# An antibody Fv against archaeal ferrous iron transport protein A

The target was ferrous iron transport protein A from Archaea, a small protein associated with iron uptake. Its site centred on a proline-rich loop with an exposed leucine, flanked by charged side chains.

Target sequence: MNSRYERLSNAPENLELKIVRINSRNPIVRRKLMDLGLLPGTKVKIVRRAPLGDPIEISVKGYQLSLRICEAEHVIVAENGKVKQHDSTSFPKRR

Starting Fv: VH: QVQLVESGGGVVQPGRSLRLSCAASGFTVSSYNMHWVRQTPDRGLEWVAIIQSGDGKTFYADSVKGRFTISRDNYKNTLYLQMNSLRAEDTAVYFCARSNPSPRYGLAFDYWGQGTLVTVSS VL: DIQMTQSPSTLSASVGDRVTITCRASQSVSDLLAWYQQKPGKAPKLLIYKASSLYTGVPSRFSGSGSGTEFTLTISGLQPDDFVTYYCLQTTGTATFGQGTKVEIK

Predicted starting complex, target first:
């Protein structure tokens, strides 16, 4: 069972993930991540990490982008396709 | 107590090989990123190689790529640097160092060994 | 490759002085910058990580600031043991050290 939440910064390479939420109190960081297309429900995969672990290159929405660990740590993910969703809620859902 | 102890340095001729060892205690080498860093008076500190925590992916500075190989033995808790085709510019004090793979610590090298001198000369 | 330039290369000061050492990166390294102290014949010792975080056991007279491309190490109230060499390190992508700053007694 891998239904646990995880920060994108800590996720394994080449595992298909789904974004659960953006966990940042800084509205500038939150807006930047959303503008990059990193929204709840979006599929994402880490393609590679730089030698020291930062930045990471991710695949999202048919394109690849480089994401700094200080950005990625705010993106909460779950493994896509192995969890029946809704075990991923830690507070009331938003619609 | 975290400790790193390098050994295997010495004087060798250009074109020859040397293997450095770094014995670790107080932590498990496979749980951390492990590095080799070298230092000379005129070029200062230069990062040489990393073996990443967990799966052990390796990366090298361009100056040593294809000649040096970083590896570890998890049973002996020891890091290695195999240095082939040595050149005069490889003369340096070689340090092993570790970094926490978690980004909250900035990937800084928090513990270093004492260093071992490698001299490449005719 | 990211280049790291430290200034000054050499700094003369007296015990008790407040000194500032700077590092400039050729491109942004975010906050992935560390400061090290190195005494002759010894390995570098971590002072500051993640630009401004004081490493455990390091005296509070050391502080770091900056992000992106400009970073400073400040030593408030130099002590006799502080007259040694300091290096910055960036850890974005690969690792690159600055060329060092030697702090000497005036």
């Amino acid at each position: 069972m891998n239904s646990r939440y995880e920060r994108l910064s800590n996720a394994p390479e080449n595992l298909e993930l789904k974004i659960v939420r953006i966990n940042s109190r800084n509205p500038i960081v939150r807006r930047k991540l959303m503008d990059l297309g990193l929204l709840p429900g979006t599929k994402v995969k880490i393609v590679r990490r730089a030698p020291l672990g930062d930045p990471i290159e991710i695949s999202v929405k048919g394109y690849q982008l480089s994401l700094r660990i200080c950005e990625a740590e705010h993106v909460i993910v779950a493994e896509n396709g192995k969890v029946k969703q809704h075990d991923s809620t830690s507070f009331p859902k938003r619609r | 107590q975290v400790q790193l102890v390098e050994s295997g340095g010495g004087v060798v001729q250009p074109g020859r090989s040397l293997r450095l060892s770094c014995a670790a205690s107080g932590f498990t080498v496979s749980s951390y990123n492990m590095h080799w860093v070298r230092q000379t008076p005129d070029r200062g500190l230069e990062w040489v190689a990393i073996i990443q925590s967990g799966d052990g992916k390796t990366f090298y500075a361009d100056s040593v790529k294809g000649r040096f190989t970083i590896s570890r033995d998890n049973y002996k808790n020891t890091l290695y640097l195999q240095m082939n085709s040595l050149r005069a510019e490889d003369t340096a004090v070689y340090f092993c160092a570790r970094s926490n793979p978690s980004p909250r610590y900035g990937l800084a090298f928090d513990y270093w060994g004492q260093g071992t001198l490698v001299t490449v000369s005719s | 490759d990211i280049q790291m330039t430290q200034s000054p290369s050499t700094l003369s000061a007296s015990v008790g002085d407040r000194v500032t050492i700077t590092c400039r990166a050729s491109q942004s390294v975010s906050d992935l910058l560390a400061w090290y102290q190195q005494k002759p014949g010894k390995a570098p010792k971590l002072l500051i990580y993640k630009a401004s975080s004081l490493y455990t056991g390091v005296p509070s007279r050391f502080s770091g600031s900056g992000s992106g491309t400009e970073f400073t190490l400040t030593i408030s109230g130099l002590q006799p043991d502080d007259f040694v060499t300091y290096y910055c390190l960036q850890t974005t992508g690969t690792a690159t050290f600055g060329q060092g700053t030697k702090v000497e007694i005036k």

All structures and binding effects described here came from computation rather than experiment. Numbering runs sequentially along each chain; antibody residues carry VH or VL, and the rest belong to the target.

Initially, VH Trp47, VH Ile50 and VH Leu107 surrounded Leu52, while VL Gly93 made backbone hydrogen bonds to Leu52 and Asp54. Each design was built on and compared with the best so far, called the reference.

## The light-chain rim and the Leu52 pocket

The first design changed VL Ser28, a CDR-L1 residue that grazed Arg68, to Pro. Predicted binding was unchanged, and the reference stayed. The proline found no lasting partner, though VL Ala95 settled against Leu52; this edge position apparently contributed little.

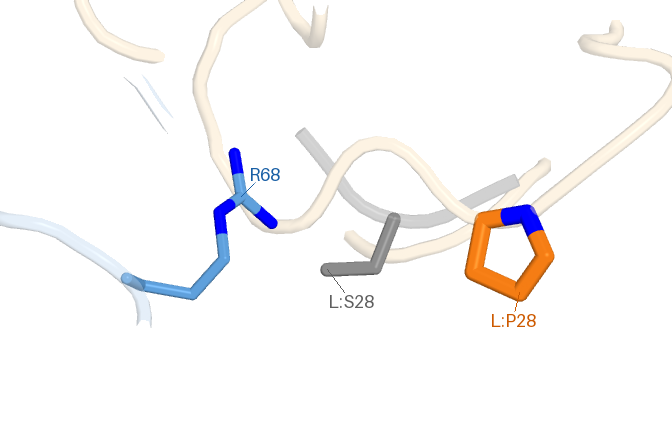
VL Ser28 to Pro near Arg68, with the old side chain gray, the new one orange and the target's residues blue. In every panel, a dashed line is a polar contact in that particular model; the text follows the consensus of the predictions, so the two can differ.

In CDR-H3, VH Leu107, which lay against Leu52, was changed to Arg. The design underperformed in silico and was dropped. No reliable binding mode emerged, plausibly because a charge is costly to bury beside a leucine.

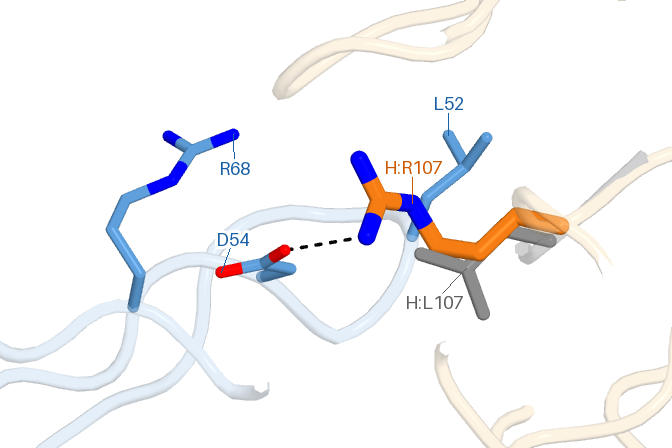
VH Leu107 to Arg, with Leu52, Asp54 and Arg68.

Two CDR-L3 substitutions came together: VL Thr92 to Glu, where the threonine brushed Asp54, Pro55 and Arg68, and VL Ala95 to Asn, where the alanine skimmed Leu52. The pair scored below the reference and was discarded. Its placement was uncertain; an acid near Asp54 or a polar amide near Leu52 could have been responsible.

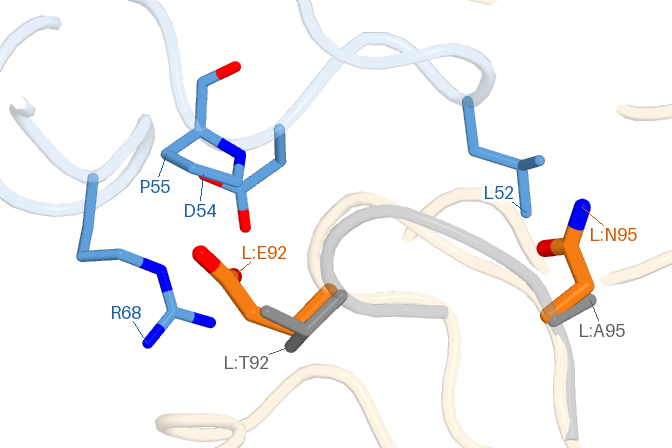
VL Thr92 to Glu and VL Ala95 to Asn, laid onto the earlier pose, with Leu52, Asp54, Pro55 and Arg68.

VL Ala95, at the fringe of Leu52, was then changed alone to Tyr. This was expected to hurt binding and was not kept. Again the complex was poorly defined, and the setbacks with both Asn and Tyr suggested limited room here.

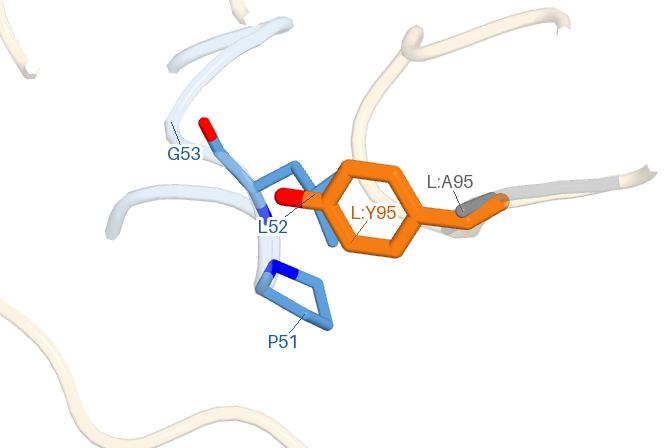
VL Ala95 to Tyr, laid onto the earlier pose, with Pro51, Leu52 and Gly53.

## CDR-H2 facing Glu13 and Pro51

VH Gln52, hydrogen-bonded to the backbone of Pro51, was changed to Arg. The modelled interaction got much stronger, and this design became the reference. The arginine formed a salt bridge with Glu13, lay along Arg49 and hydrogen-bonded to the backbones of Ala50 and Pro51. Its length and several hydrogen-bond donors probably let it hold the loop while reaching the acid.

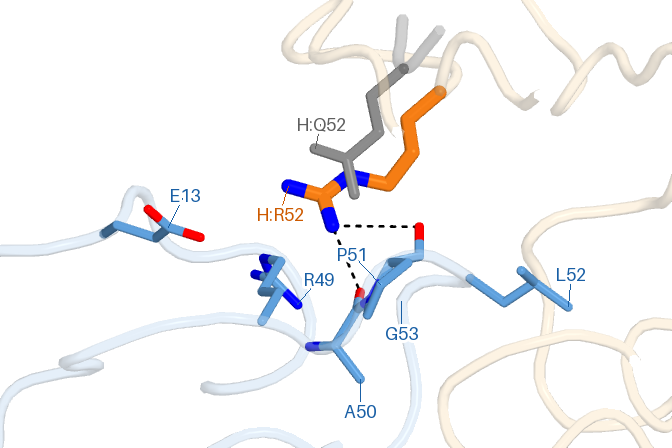
VH Gln52 to Arg, with Glu13 and the stretch from Arg49 to Gly53.

Nearby, VH Phe59, which rested on Pro51, was also changed to Arg. Predicted binding was sharply reduced, so the phenylalanine stayed. The variant could not be placed with confidence. Aromatic faces pair well with proline rings, and a flexible, charged chain was probably a poor substitute.

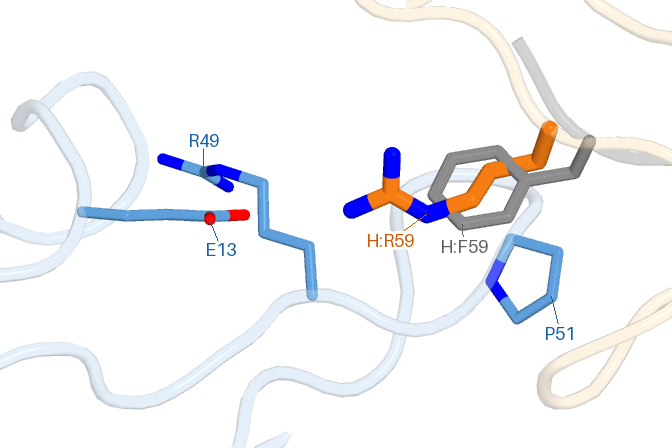
VH Phe59 to Arg, with Glu13, Arg49 and Pro51.

The next design changed VH Arg52 to Ser, replacing the side chain that linked Glu13 to the loop. It scored below the reference and was set aside. Serine hardly reached Pro51, and the Fv shifted: VH Lys57 lost its salt bridge to Glu13 and approached the like-charged Arg48, while VH His35 left Leu52. New contacts from VH Phe59 to Leu52 and VH Pro103 to Asn10 evidently did not compensate, suggesting that the arginine also helped set the orientation.

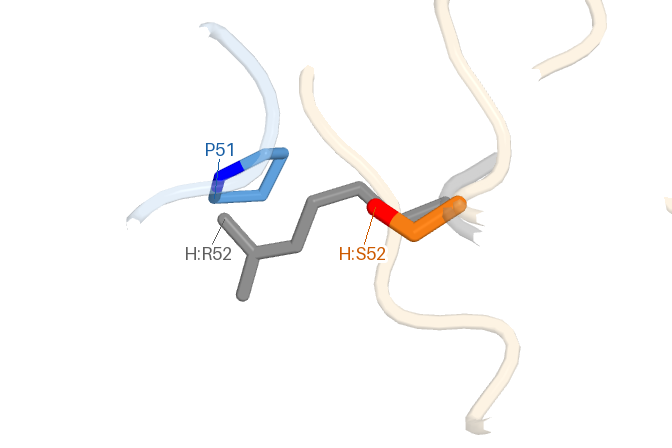
VH Arg52 to Ser near Pro51, with the old binder laid onto the new pose.

## Around Leu52 and Arg68

VL Ser30 to Glu was combined with VL Thr91 to Phe; the serine had lightly touched Arg68, and the threonine had sat against Leu52. The design underperformed badly in silico and was abandoned. No dependable structure resulted. A phenyl ring may have crowded Leu52, but neither substitution was tested alone.

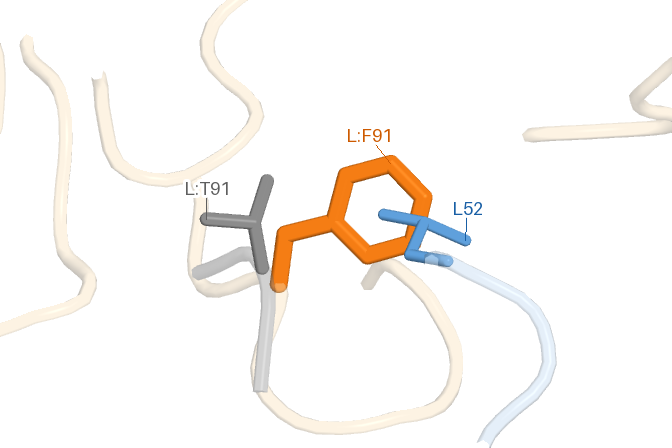
VL Thr91 to Phe beside Leu52, laid onto the earlier pose.

Another design paired VH Asn33 to Ser, at a CDR-H1 position that grazed Leu52, with VH Arg104 to Met, at a CDR-H3 position lacking a steady partner. It scored level with the reference and was not adopted. Neither new side chain held a contact, so both positions looked peripheral.

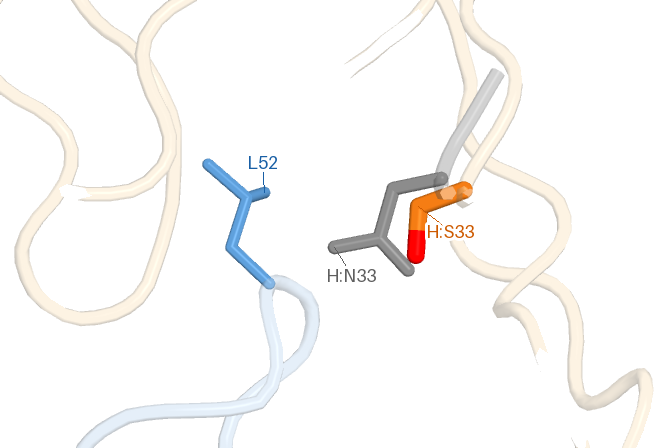
VH Asn33 to Ser near Leu52.

VL Thr92, by then only brushing Asp54 and Pro55, was changed to Tyr. Predicted binding improved, giving a new reference. The tyrosine lay against Pro55 and Arg68, while VL Leu32 gained contact with Arg68 and VL Ala95 with Leu52. A broad ring likely covered the proline and arginine surfaces that threonine was too short to use.

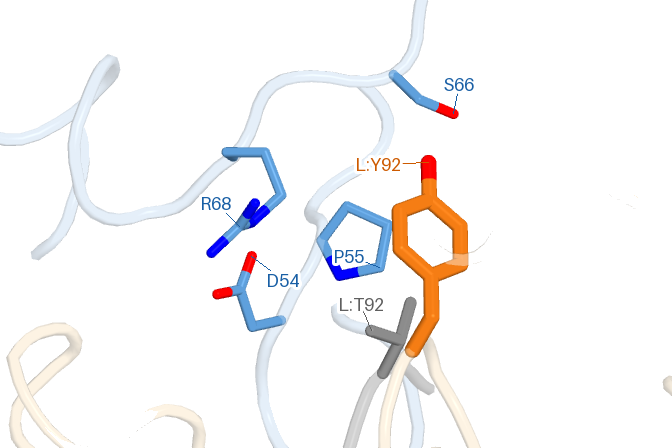
VL Thr92 to Tyr, with Asp54, Pro55, Ser66 and Arg68.

## CDR-L1 facing Arg68

In this reference, VL Ser30 hydrogen-bonded to Arg68 and VL Asp31 formed a salt bridge with it. The next design changed VL Ser30 to Asp and VL Asp31 to Glu. It outperformed the reference in silico and replaced it. Both acids now formed salt bridges with Arg68. Better charge pairing was a plausible cause, though the credit could not be divided.

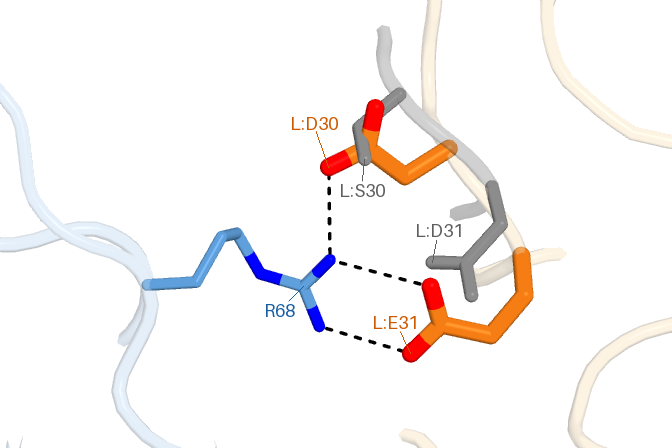
VL Ser30 to Asp and VL Asp31 to Glu, with Arg68.

VL Asp30, newly paired with Arg68, was then changed to Gln. The modelled interaction held steady, and the aspartate was retained. Glutamine hydrogen-bonded to Arg68 and lay alongside it, so a negative charge at this position did not appear essential.

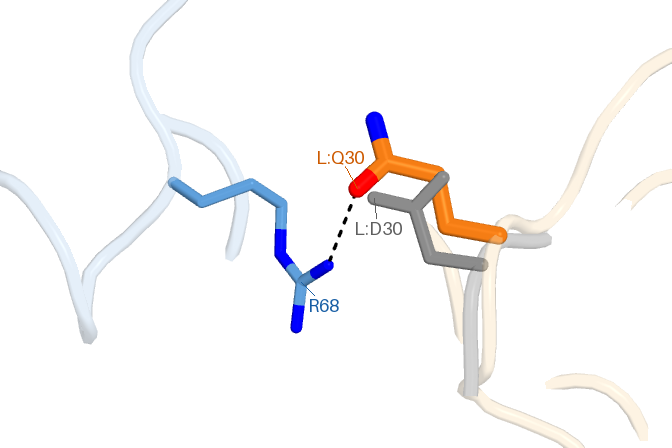
VL Asp30 to Gln, with Arg68.

VL Leu32 to Pro came with VL Tyr92 to Trp; both old residues touched Arg68, and the tyrosine also covered Pro55. The design scored far below the reference and was rejected. Tryptophan preserved the tyrosine's contacts, but proline made no stable ones, and VL Glu31 lost its salt bridge to Arg68. Proline may have distorted CDR-L1, although the larger ring could also have contributed.

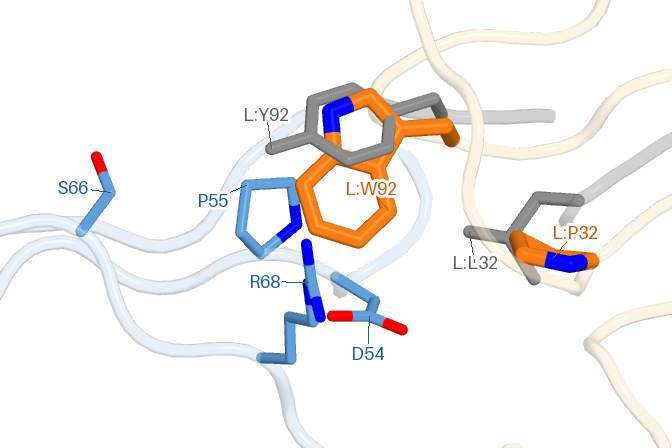
VL Leu32 to Pro and VL Tyr92 to Trp, with Asp54, Pro55, Ser66 and Arg68.

## Both flanks of the target loop

One design returned VH Arg52 to Gln and VL Tyr92 to Thr, replacing partners of Glu13 and the loop backbone on one flank and of Pro55 and Arg68 on the other. The modelled interaction got much weaker, and the reference stood. Glutamine kept the backbone hydrogen bonds but not the contacts with Glu13 or Arg49, and threonine only skimmed the target. VL Glu31 and VL Leu32 also let go of Arg68, consistent with the tyrosine organizing that corner.

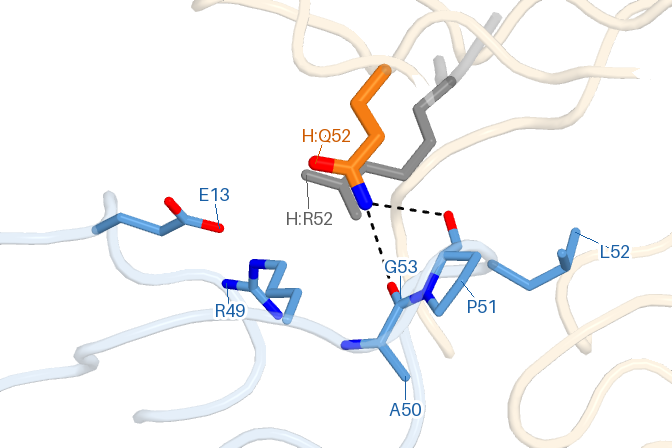
VH Arg52 to Gln, with Glu13 and the stretch from Arg49 to Gly53.

VL Leu32, lying against Arg68, was changed alone to Asp. Predicted binding was about the same, so the leucine remained. The aspartate formed a salt bridge with Arg68, but it sat near the like-charged Asp54, and VL Glu31 lost its own bridge. The gain and the costs seemed to cancel.

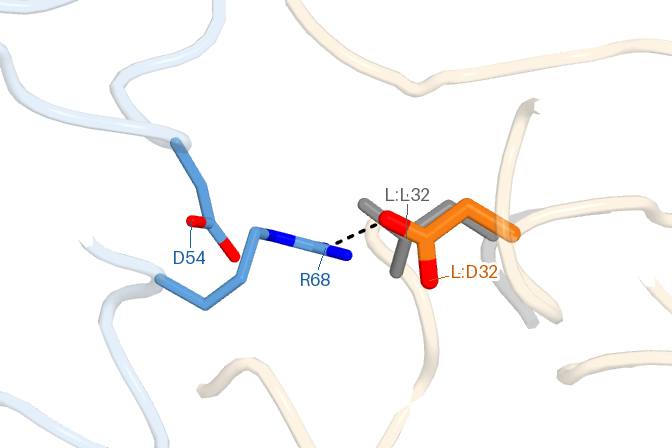
VL Leu32 to Asp, with Asp54 and Arg68.

VH Arg52 to Gln, at the link between Glu13 and the loop, was next combined with VL Thr91 to Val, against Leu52. The pair was expected to hurt binding and was not carried forward. Valine maintained the Leu52 contact, whereas glutamine again kept only the backbone hydrogen bonds. Given the earlier direct comparison of Gln and Arg, losing the arginine was the likelier cause.

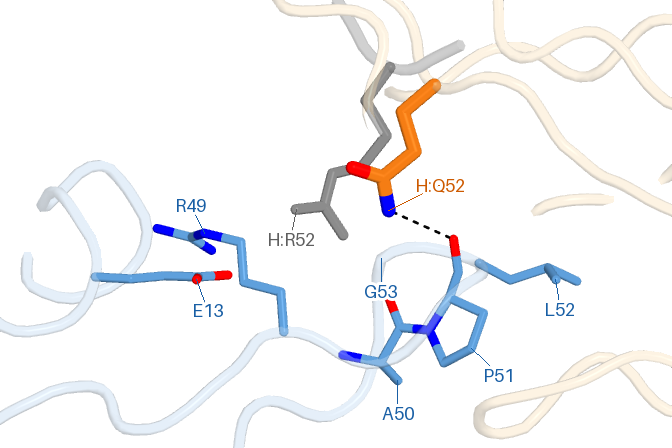
VH Arg52 to Gln, with Glu13, Arg49 and loop residues Ala50 to Gly53.

VH Phe59, the ring resting on Pro51, was changed to Val. This design underperformed in silico and was dropped. Valine still touched Pro51, but presumably offered less surface. Together with the arginine result, this suggested that a broad nonpolar face mattered.

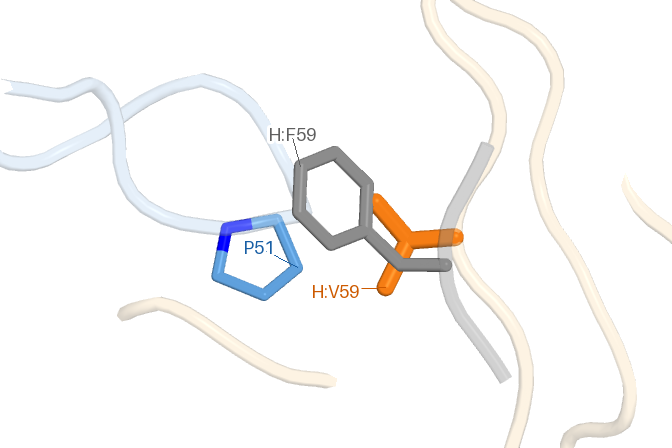
VH Phe59 to Val, with Pro51.

VL Thr91 to Asp, beside Leu52, was paired with VL Tyr92 to Thr, at the contact with Pro55 and Arg68. Predicted binding was greatly reduced, and the reference was kept. The model gave no trustworthy arrangement. Threonine had already trailed tyrosine at VL 92, and a carboxylate against Leu52 may have added to the loss.

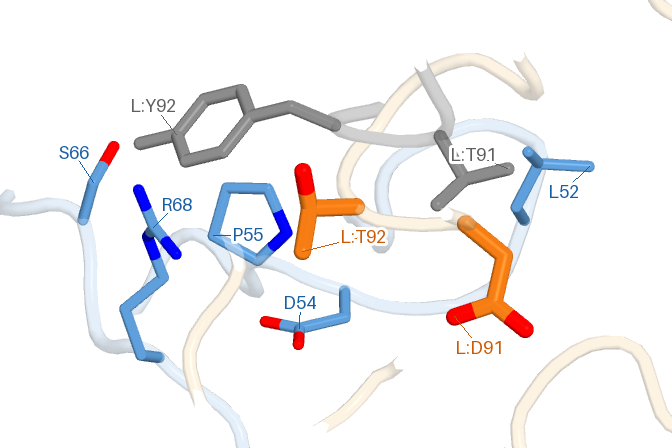
VL Thr91 to Asp and VL Tyr92 to Thr, laid onto the earlier pose, with Leu52, Asp54, Pro55, Ser66 and Arg68.

## What the target wants

The best design carried VH Gln52 to Arg, VL Ser30 to Asp, VL Asp31 to Glu and VL Thr92 to Tyr. It scored far above the start in silico, with a confidently modelled interface.

Final Fv: VH: QVQLVESGGGVVQPGRSLRLSCAASGFTVSSYNMHWVRQTPDRGLEWVAIIRSGDGKTFYADSVKGRFTISRDNYKNTLYLQMNSLRAEDTAVYFCARSNPSPRYGLAFDYWGQGTLVTVSS VL: DIQMTQSPSTLSASVGDRVTITCRASQSVDELLAWYQQKPGKAPKLLIYKASSLYTGVPSRFSGSGSGTEFTLTISGLQPDDFVTYYCLQTYGTATFGQGTKVEIK

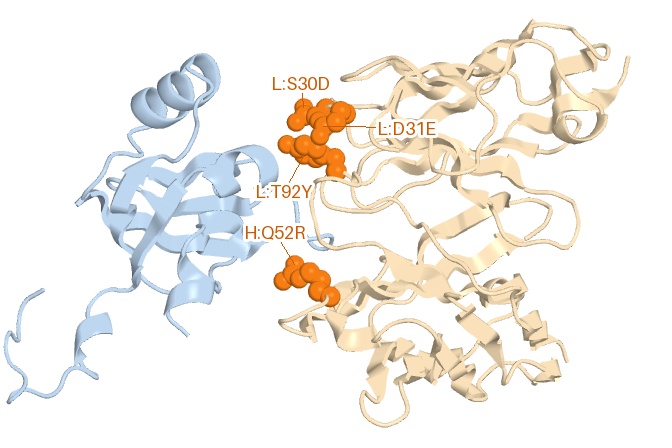
The final complex, with the target pale blue, the binder pale orange and side chains that differ from the start as orange spheres.

The predictions favored a snug, uncharged pocket for Leu52, lined by VH Ile50, VH Leu107, VL Thr91 and a small VL Ala95, with the VL Gly93 backbone bonded to the loop. On one flank they favored arginine at VH 52, reaching both the loop backbone and Glu13 alongside VH Lys57, and an aromatic ring at VH 59 over Pro51. On the other they favored tyrosine at VL 92 against Pro55 and Arg68, with acidic or hydrogen-bonding partners for Arg68 at VL 30 and 31; a further acid at VL 32 added nothing.

They disfavored charge or extra bulk around Leu52 and shorter side chains at VH 52, VH 59 and VL 92. Proline at VL 32 and Phe or Asp at VL 91 were also suspect, although each was seen only alongside another substitution.